# Minibinder substitutions against a Lysobacter polyketide cyclase/dehydrase

The binder covered a surface of the polyketide cyclase/dehydrase from Lysobacter lycopersici made up of an exposed β-strand, a neighbouring helix and a stretch of loop. All structures here were computed, and every verdict on binding was a prediction drawn from the modelled interface, not a measurement.

Target: MAGEGGRRDAHCRRCRHAPADATLSAGPAQAGVSARGDARMWLHESRIEVDAPAAAVWARFADVAGWKRWNAGVAECSLHGAFADGGEFDMRLPDGSEFRSRLFDVVEGRSFADETQVGEHRVRVWHRIDPLDVARCRVAYQAEVEGPDAAGVGNAVTDDFGDVLAALKRDVEFAA

Starting design: MRKVYEKDGYAVIELTMPNGVVDFFQVAKEVAEEFLELLKSKGKDFTPSEISKELREFEEEFYKR

Computed backbone of the complex, before any changes:
Amino acid sequence: MAGEGGRRDAHCRRCRHAPADATLSAGPAQAGVSARGDARMWLHESRIEVDAPAAAVWARFADVAGWKRWNAGVAECSLHGAFADGGEFDMRLPDGSEFRSRLFDVVEGRSFADETQVGEHRVRVWHRIDPLDVARCRVAYQAEVEGPDAAGVGNAVTDDFGDVLAALKRDVEFAA
Amino acid sequence: MRKVYEKDGYAVIELTMPNGVVDFFQVAKEVAEEFLELLKSKGKDFTPSEISKELREFEEEFYKR
């Protein structure tokens, strides 16, 4: 979402295409992560605990035009249509790079994913919210990059996930 | 700080940062053991970005041998 794969696609190479993961068990464990430097799949996950209700985080995710307010990696972002499977958004990075991404795996109040094709690379980012209790939640960003230089693109895509998650935490917690 | 465990044939490096961010890096088992020794020998706290760069460089050299 804000700060997701679309934001880091400026460093990406081209991607071909790939089917969606069929398994729900946090796909990253089974993917051929850069084990030998020639893997076609890169996986990474970052997460943080947020002292605010899951609904507050979801409100930030669903407000695509507002991502720039808390995510330094987003200069502008525009949603076309509904925040639902098949919806698309355009994102411009601070360096001027522009990308179009497609929403999928949208589960209201809990998660969404986006997919961006950058040349021969397919970049997917899942954004998950797990309630810990009524006042706290855990937020995770999980990236999957497929392509000839999956590790290089994956590193570029995920480099700021920690900073983005910390900024989301600060923004949501101050509004509370 | 750092935990290492095995999952589905891969080693997972779990890194918890002072600001509460937790990063997960999946590494081939044959690379993980040597990579962790490299990090240990440097004796500093690494950021996720530093880990990513070190791992990429280490993997490139590891598979050239």
């Amino acid at each position: 979402m804000a700060g997701e794969g679309g934001r880091r696609d400026a460093h990406c190479r081209r991607c071909r295409h790939a089917p969606a993961d069929a398994t729900l068990s946090a796909g990253p464990a089974q993917a051929g992560v850069s084990a030998r430097g020639d893997a076609r799949m890169w996986l990474h996950e970052s997460r943080i605990e947020v002292d605010a209700p899951a609904a507050a985080v979801w409100a930030r995710f669903a407000d695509v035009a507002g991502w720039k307010r808390w995510n330094a990696g987003v200069a502008e972002c525009s949603l076309h249509g509904a925040f639902a499977d098949g919806g698309e958004f355009d994102m411009r990075l601070p360096d001027g790079s522009e990308f179009r991404s497609r929403l999928f795996d949208v589960v209201e109040g809990r998660s969404f994913a986006d997919e961006t094709q950058v040349g021969e690379h397919r970049v997917r980012v899942w954004h998950r919210i797990d309630p810990l209790d009524v006042a706290r939640c855990r937020v995770a960003y999980q990236a999957e990059v497929e392509g000839p230089d999956a590790a290089g693109v994956g590193n570029a895509v995920t480099d700021d996930f920690g900073d983005v998650l910390a900024a989301l935490k600060r923004d949501v917690e101050f509004a509370a | 700080m750092r935990k290492v465990y095995e999952k589905d044939g891969y080693a997972v490096i779990e890194l918890t940062m002072p600001n509460g961010v937790v990063d997960f890096f999946q590494v081939a088992k044959e690379v993980a053991e040597e990579f962790l020794e490299l990090l240990k020998s440097k004796g500093k706290d690494f950021t996720p970005s530093e880990i990513s760069k070190e791992l990429r460089e280490f993997e490139e050299e590891f598979y050239k041998r």

The third strand of the 65-residue binder paired with the target strand from His44 to Arg47, while its second helix met target Asp149, Asn155 and Asp159. Each mutant was made from, and compared with, the best design so far, called the working design.

## Y10N/V21E/V31M

Predicted affinity fell sharply with Y10N/V21E/V31M, and no reliable complex was obtained. Binder Tyr10 had only grazed target Val33 and Ala35, and Val31 had made no lasting contact. Val21 had rested against target Ile48 and Gly162, a nonpolar spot that may not suit a carboxylate, although that substitution was not isolated.

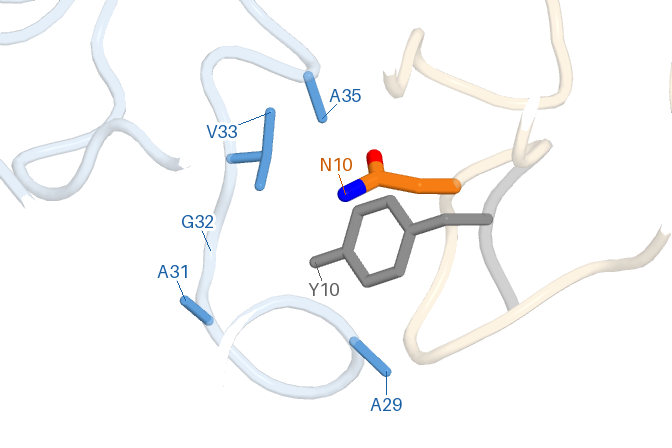
Y10N near target Val33 and Ala35, with the old side chain gray, the new one orange and target residues blue. Dashes in these pictures mark polar contacts in a single prediction; a bond that most other predictions lack is treated as absent in the text.

## G20D/F25W/Y63R

G20D/F25W/Y63R was predicted to be severely damaging, leaving the binder's placement uncertain. Binder Phe25 had leaned on target His44, where tryptophan may be too large. Gly20 had brushed target Arg47 and Ile48, and Tyr63 had brushed Arg36 and Gly37, so the new arginine might also have met a like charge.

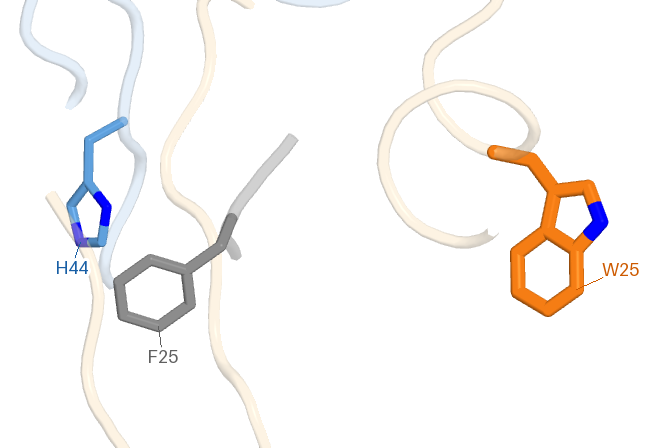
F25W beside target His44.

## R56L

R56L was predicted to be tolerated, with essentially no change in rank. Binder Arg56 gave up its salt bridge to target Asp149, and in a shifted pose the leucine only skimmed Ala151 and Asn155. That bridge apparently contributed little. The starting design was retained.

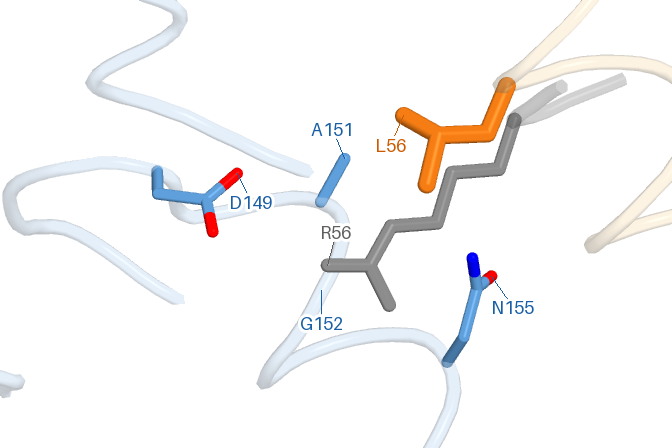
R56L with target Asp149, Ala151, Gly152 and Asn155.

## A28S

With A28S, predicted affinity rose greatly, and this mutant became the working design. Neither alanine nor serine at this binder loop position touched the target consistently, so local contacts did not explain the gain. The binder shifted, and its Arg56 left target Asp149 to hydrogen-bond with the side chain and backbone of Asn155. Binder Ser49 and Ser52 lost their hydrogen bonds to target Asp159 and Asn155, respectively.

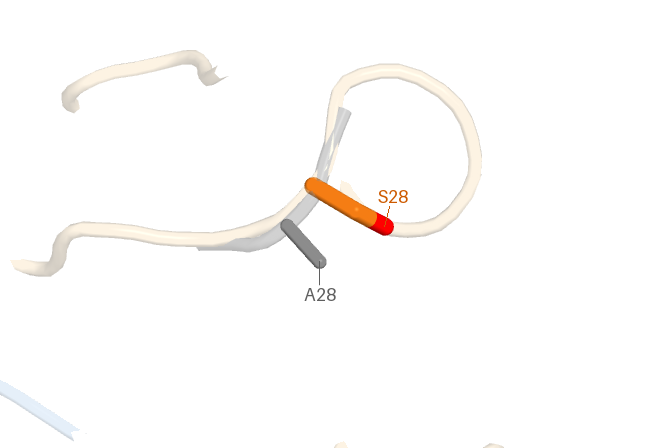
A28S in the binder loop, with no target residue close enough to be drawn.

## R56E

R56E ranked far worse. In the working design, binder Arg56 had hydrogen-bonded to target Asn155 and Thr158 and formed a salt bridge with Asp159. Glutamate kept only a glancing contact with Asn155, and binder Glu59 came away from target Trp42 and Ala151 as the pose moved. Replacing a long, positive hydrogen-bond donor with an acid probably suited this part of the target helix poorly.

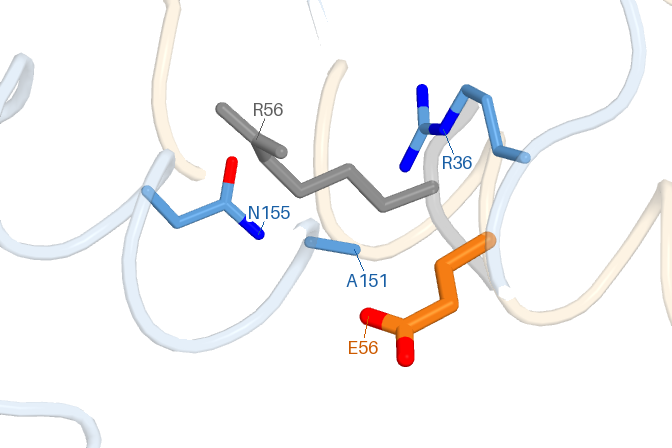
R56E with target Arg36, Ala151 and Asn155.

## E14D/G20Q/E60D

E14D/G20Q/E60D was predicted to impair binding greatly, and the binder could not be placed with confidence. Binder Glu60 had lain against target Gly152 and Asn155, Gly20 had sat at the fringe near Arg47 and Ile48, and Glu14 had had no regular partner. Lost reach at position 60 or lost backbone freedom at position 20 could have contributed.

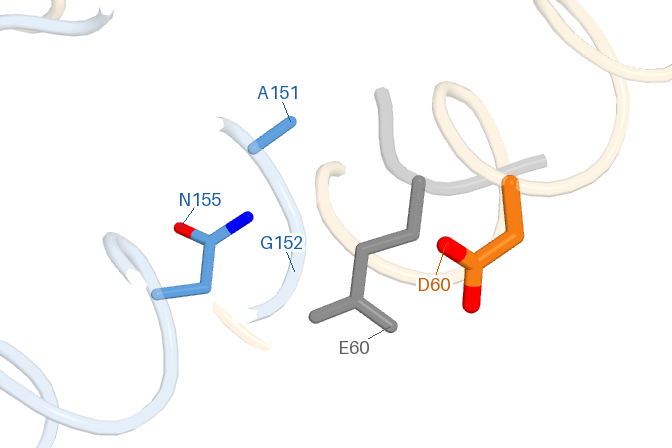
E60D near target Ala151, Gly152 and Asn155.

## N19D/F24Q/E59Q

Predicted affinity also dropped steeply for N19D/F24Q/E59Q, which yielded no dependable model of the complex. Binder Phe24 had covered target Pro28, Glu45 and Arg47, and Glu59 had hydrogen-bonded to Trp42 and Asn155. Asn19 had been peripheral, near target Ile48. Two well-connected residues changed together, so neither could be blamed alone.

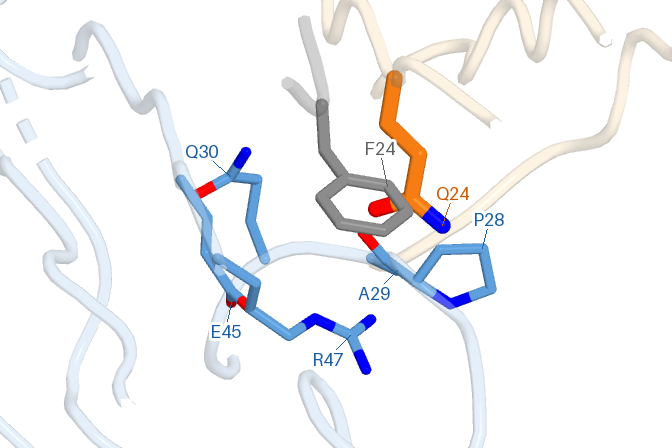
F24Q with target Pro28, Ala29, Gln30, Glu45 and Arg47.

## Y10I/F24T/R56Q

Y10I/F24T/R56Q ranked worse. Binder Thr24 kept the backbone pairing with target Glu45 but lost the aromatic ring's packing, while Gln56 touched target Asn155 without arginine's hydrogen bonds or salt bridge. Position 10 stayed out of contact. The shifted pose gained a salt bridge from binder Glu14 to target Arg47, which evidently did not compensate.

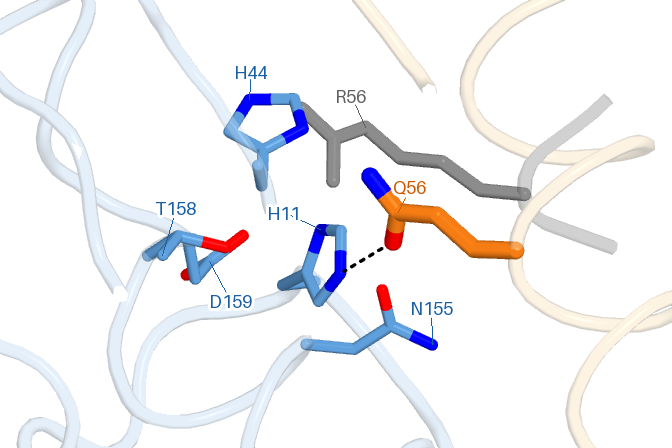
R56Q with target His44, Asn155, Thr158 and Asp159.

## V22A

V22A left predicted affinity about level and was not kept. Binder position 22 bonded to target Arg47 backbone to backbone, which alanine did as valine had. Binder Lys7 lost its contact with target Ala29 at no apparent cost.

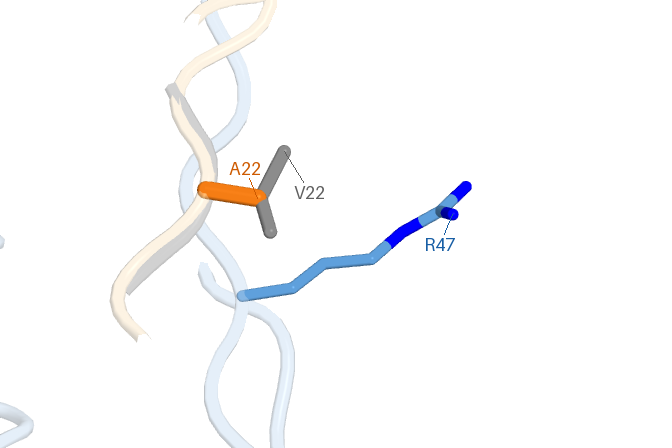
V22A beside target Arg47.

## V12I/V22K

V12I/V22K was predicted to be advantageous and became the working design. Binder Lys22 preserved the backbone bond to target Arg47, and position 12 remained off the interface. The pose adjusted, bringing binder Glu60 against target Ala151, while binder Asp23 lost its hydrogen bond to target His44. The contacts gave no clear reason for the gain.

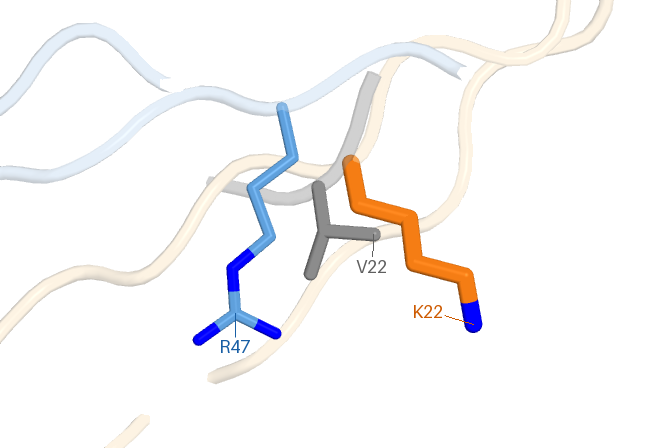
V22K beside target Arg47.

## E30Y/R65Y

E30Y/R65Y ranked far worse, with no trustworthy binding arrangement. Neither binder Glu30 nor Arg65 had held a stable contact in the working design, so lost contacts did not account for the result. Glu30 had, however, formed a salt bridge with target Arg36 in the starting design, which tyrosine could not do.

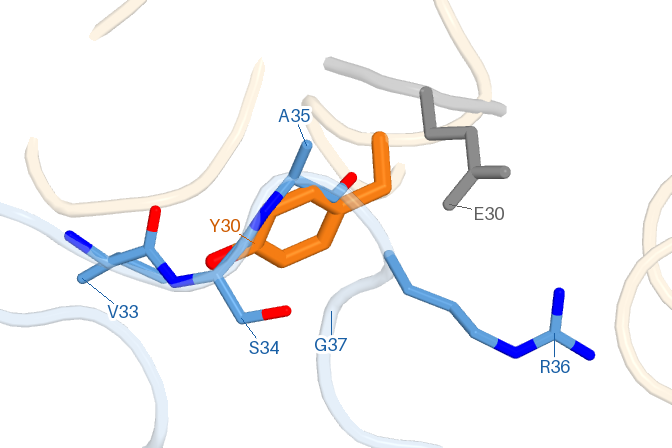
E30Y near the target loop from Val33 to Gly37.

## Y10D/K22V

Y10D/K22V was predicted to be neutral and was not adopted. Binder Asp10 gained a contact with target Ser34, and the restored Val22 maintained the backbone bond to Arg47. As the pose moved, binder Tyr63 left target Ala39.

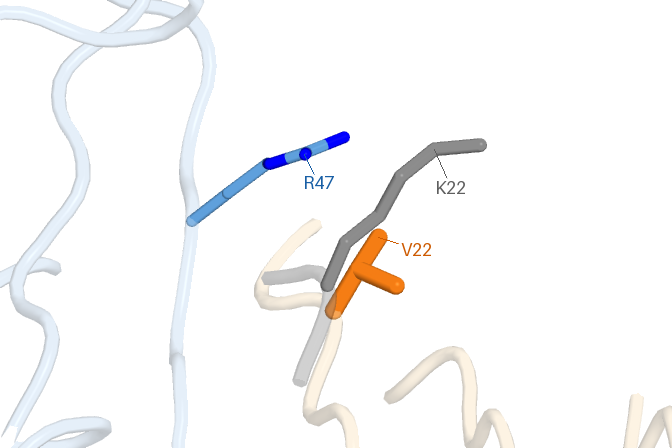
K22V beside target Arg47.

## D8N/K22V

Predicted affinity scarcely moved with D8N/K22V, so the working design stood. Binder position 8 stayed clear of the target, and Val22 again paired with target Arg47 despite a shift in pose. Both reversions suggested that Lys22 was dispensable and that Ile12 may have mattered more in the earlier gain.

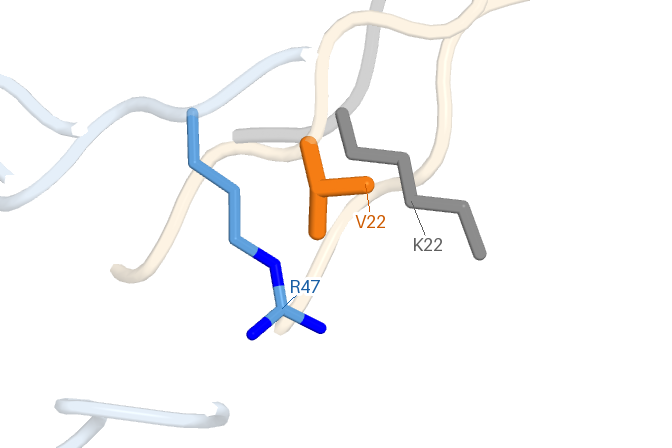
K22V with target Arg47.

## Y10E/R56V

Y10E/R56V was predicted to be strongly damaging. Binder Val56 lost all of arginine's contacts with target Asn155 and Thr158, whereas position 10 made none before or after. The shifted binder also lost contacts with target Trp42, Leu43 and His44. A short, nonpolar residue at position 56 was the likelier cause, since leucine's tolerance there had been seen only in the starting design, where arginine had a different partner.

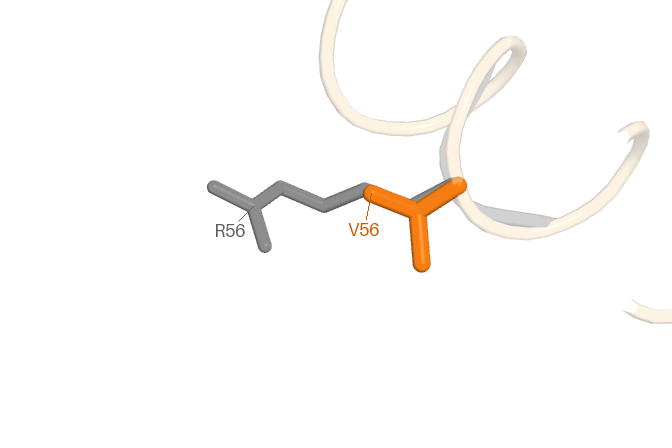
R56V, with no target residue close enough to be drawn.

## E59W

E59W was predicted to impair binding. Binder Glu59 had hydrogen-bonded to target Trp42 and touched Ala151, while the new tryptophan simply lay against Trp42. The pose moved, trading a hydrogen bond from the binder's Phe24 backbone to target His44 for backbone pairing of binder Gln26 with target Leu43. Aromatic bulk appeared to be a poor exchange for a hydrogen-bond acceptor.

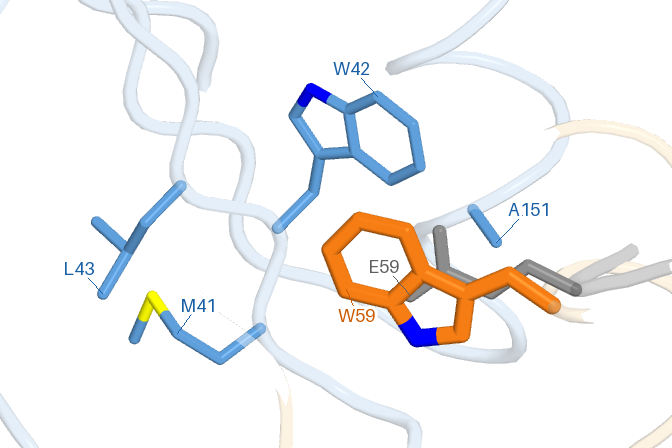
E59W with target Met41, Trp42, Leu43 and Ala151.

## K22V/S49E/E60T

Predicted affinity rose with K22V/S49E/E60T, and all three substitutions were kept. Binder Thr60 retained contact with target Gly152 but gave up glutamate's contacts with Ala151 and Asn155. Val22 still paired with target Arg47, and position 49 stayed out of contact. In the adjusted pose, binder Lys29 paired with the target's Ala35 backbone, and Arg56 reached the backbones of target Asn155 and Thr158. This repositioning may explain the gain, but no single substitution could be credited.

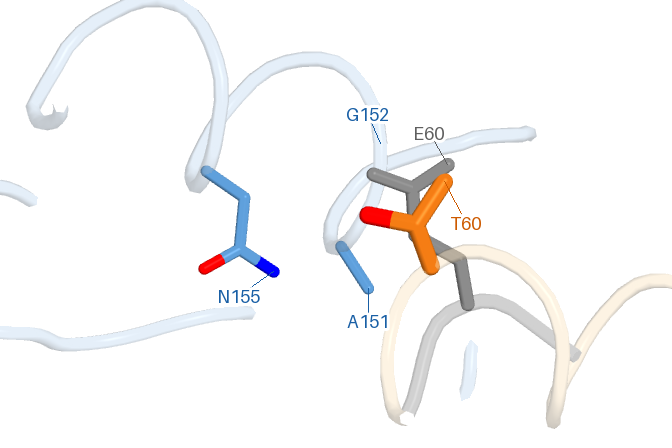
E60T with target Ala151, Gly152 and Asn155.

## The best design and what the target favors

The last mutant was the best overall. It carried V12I/A28S/S49E/E60T relative to the start, ranked far better, and had a confidently predicted interface.

Final design: MRKVYEKDGYAIIELTMPNGVVDFFQVSKEVAEEFLELLKSKGKDFTPEEISKELREFETEFYKR

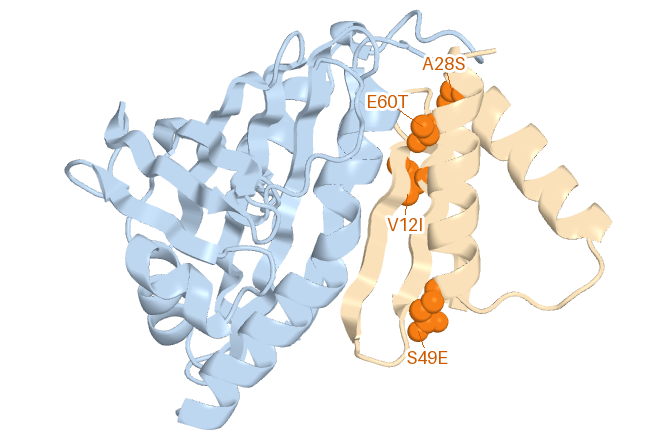
The final complex, with the target pale blue, the binder pale orange and side chains that differ from the start as orange spheres.

The predictions favored keeping the binder's third strand paired with the target strand through the backbones of positions 22 and 24. Position 22 accepted valine, alanine or lysine. Nonpolar Val21 against target Ile48 and aromatic Phe24 and Phe25 along target His44 to Arg47 appeared worth preserving, although they were only changed alongside other residues.

At the target helix, the models favored a long, positive donor at binder position 56, with arginine engaging Asn155, Thr158 and Asp159. They also favored an acceptor such as glutamate at position 59, facing target Trp42, and accommodated threonine at position 60 against Gly152.

At the target loop, they favored a small polar residue at binder position 28. In the final model, Ser28 hydrogen-bonded to the backbones of target Ala35 and Arg36, and binder Glu30 formed a salt bridge with Arg36.

The predictions argued against an acid or, less certainly, a short side chain at position 56, and against tryptophan at position 59. Binder Arg65 also ended up close to the like-charged target Arg36, though its only replacement, tyrosine, came in a mutant that ranked far worse.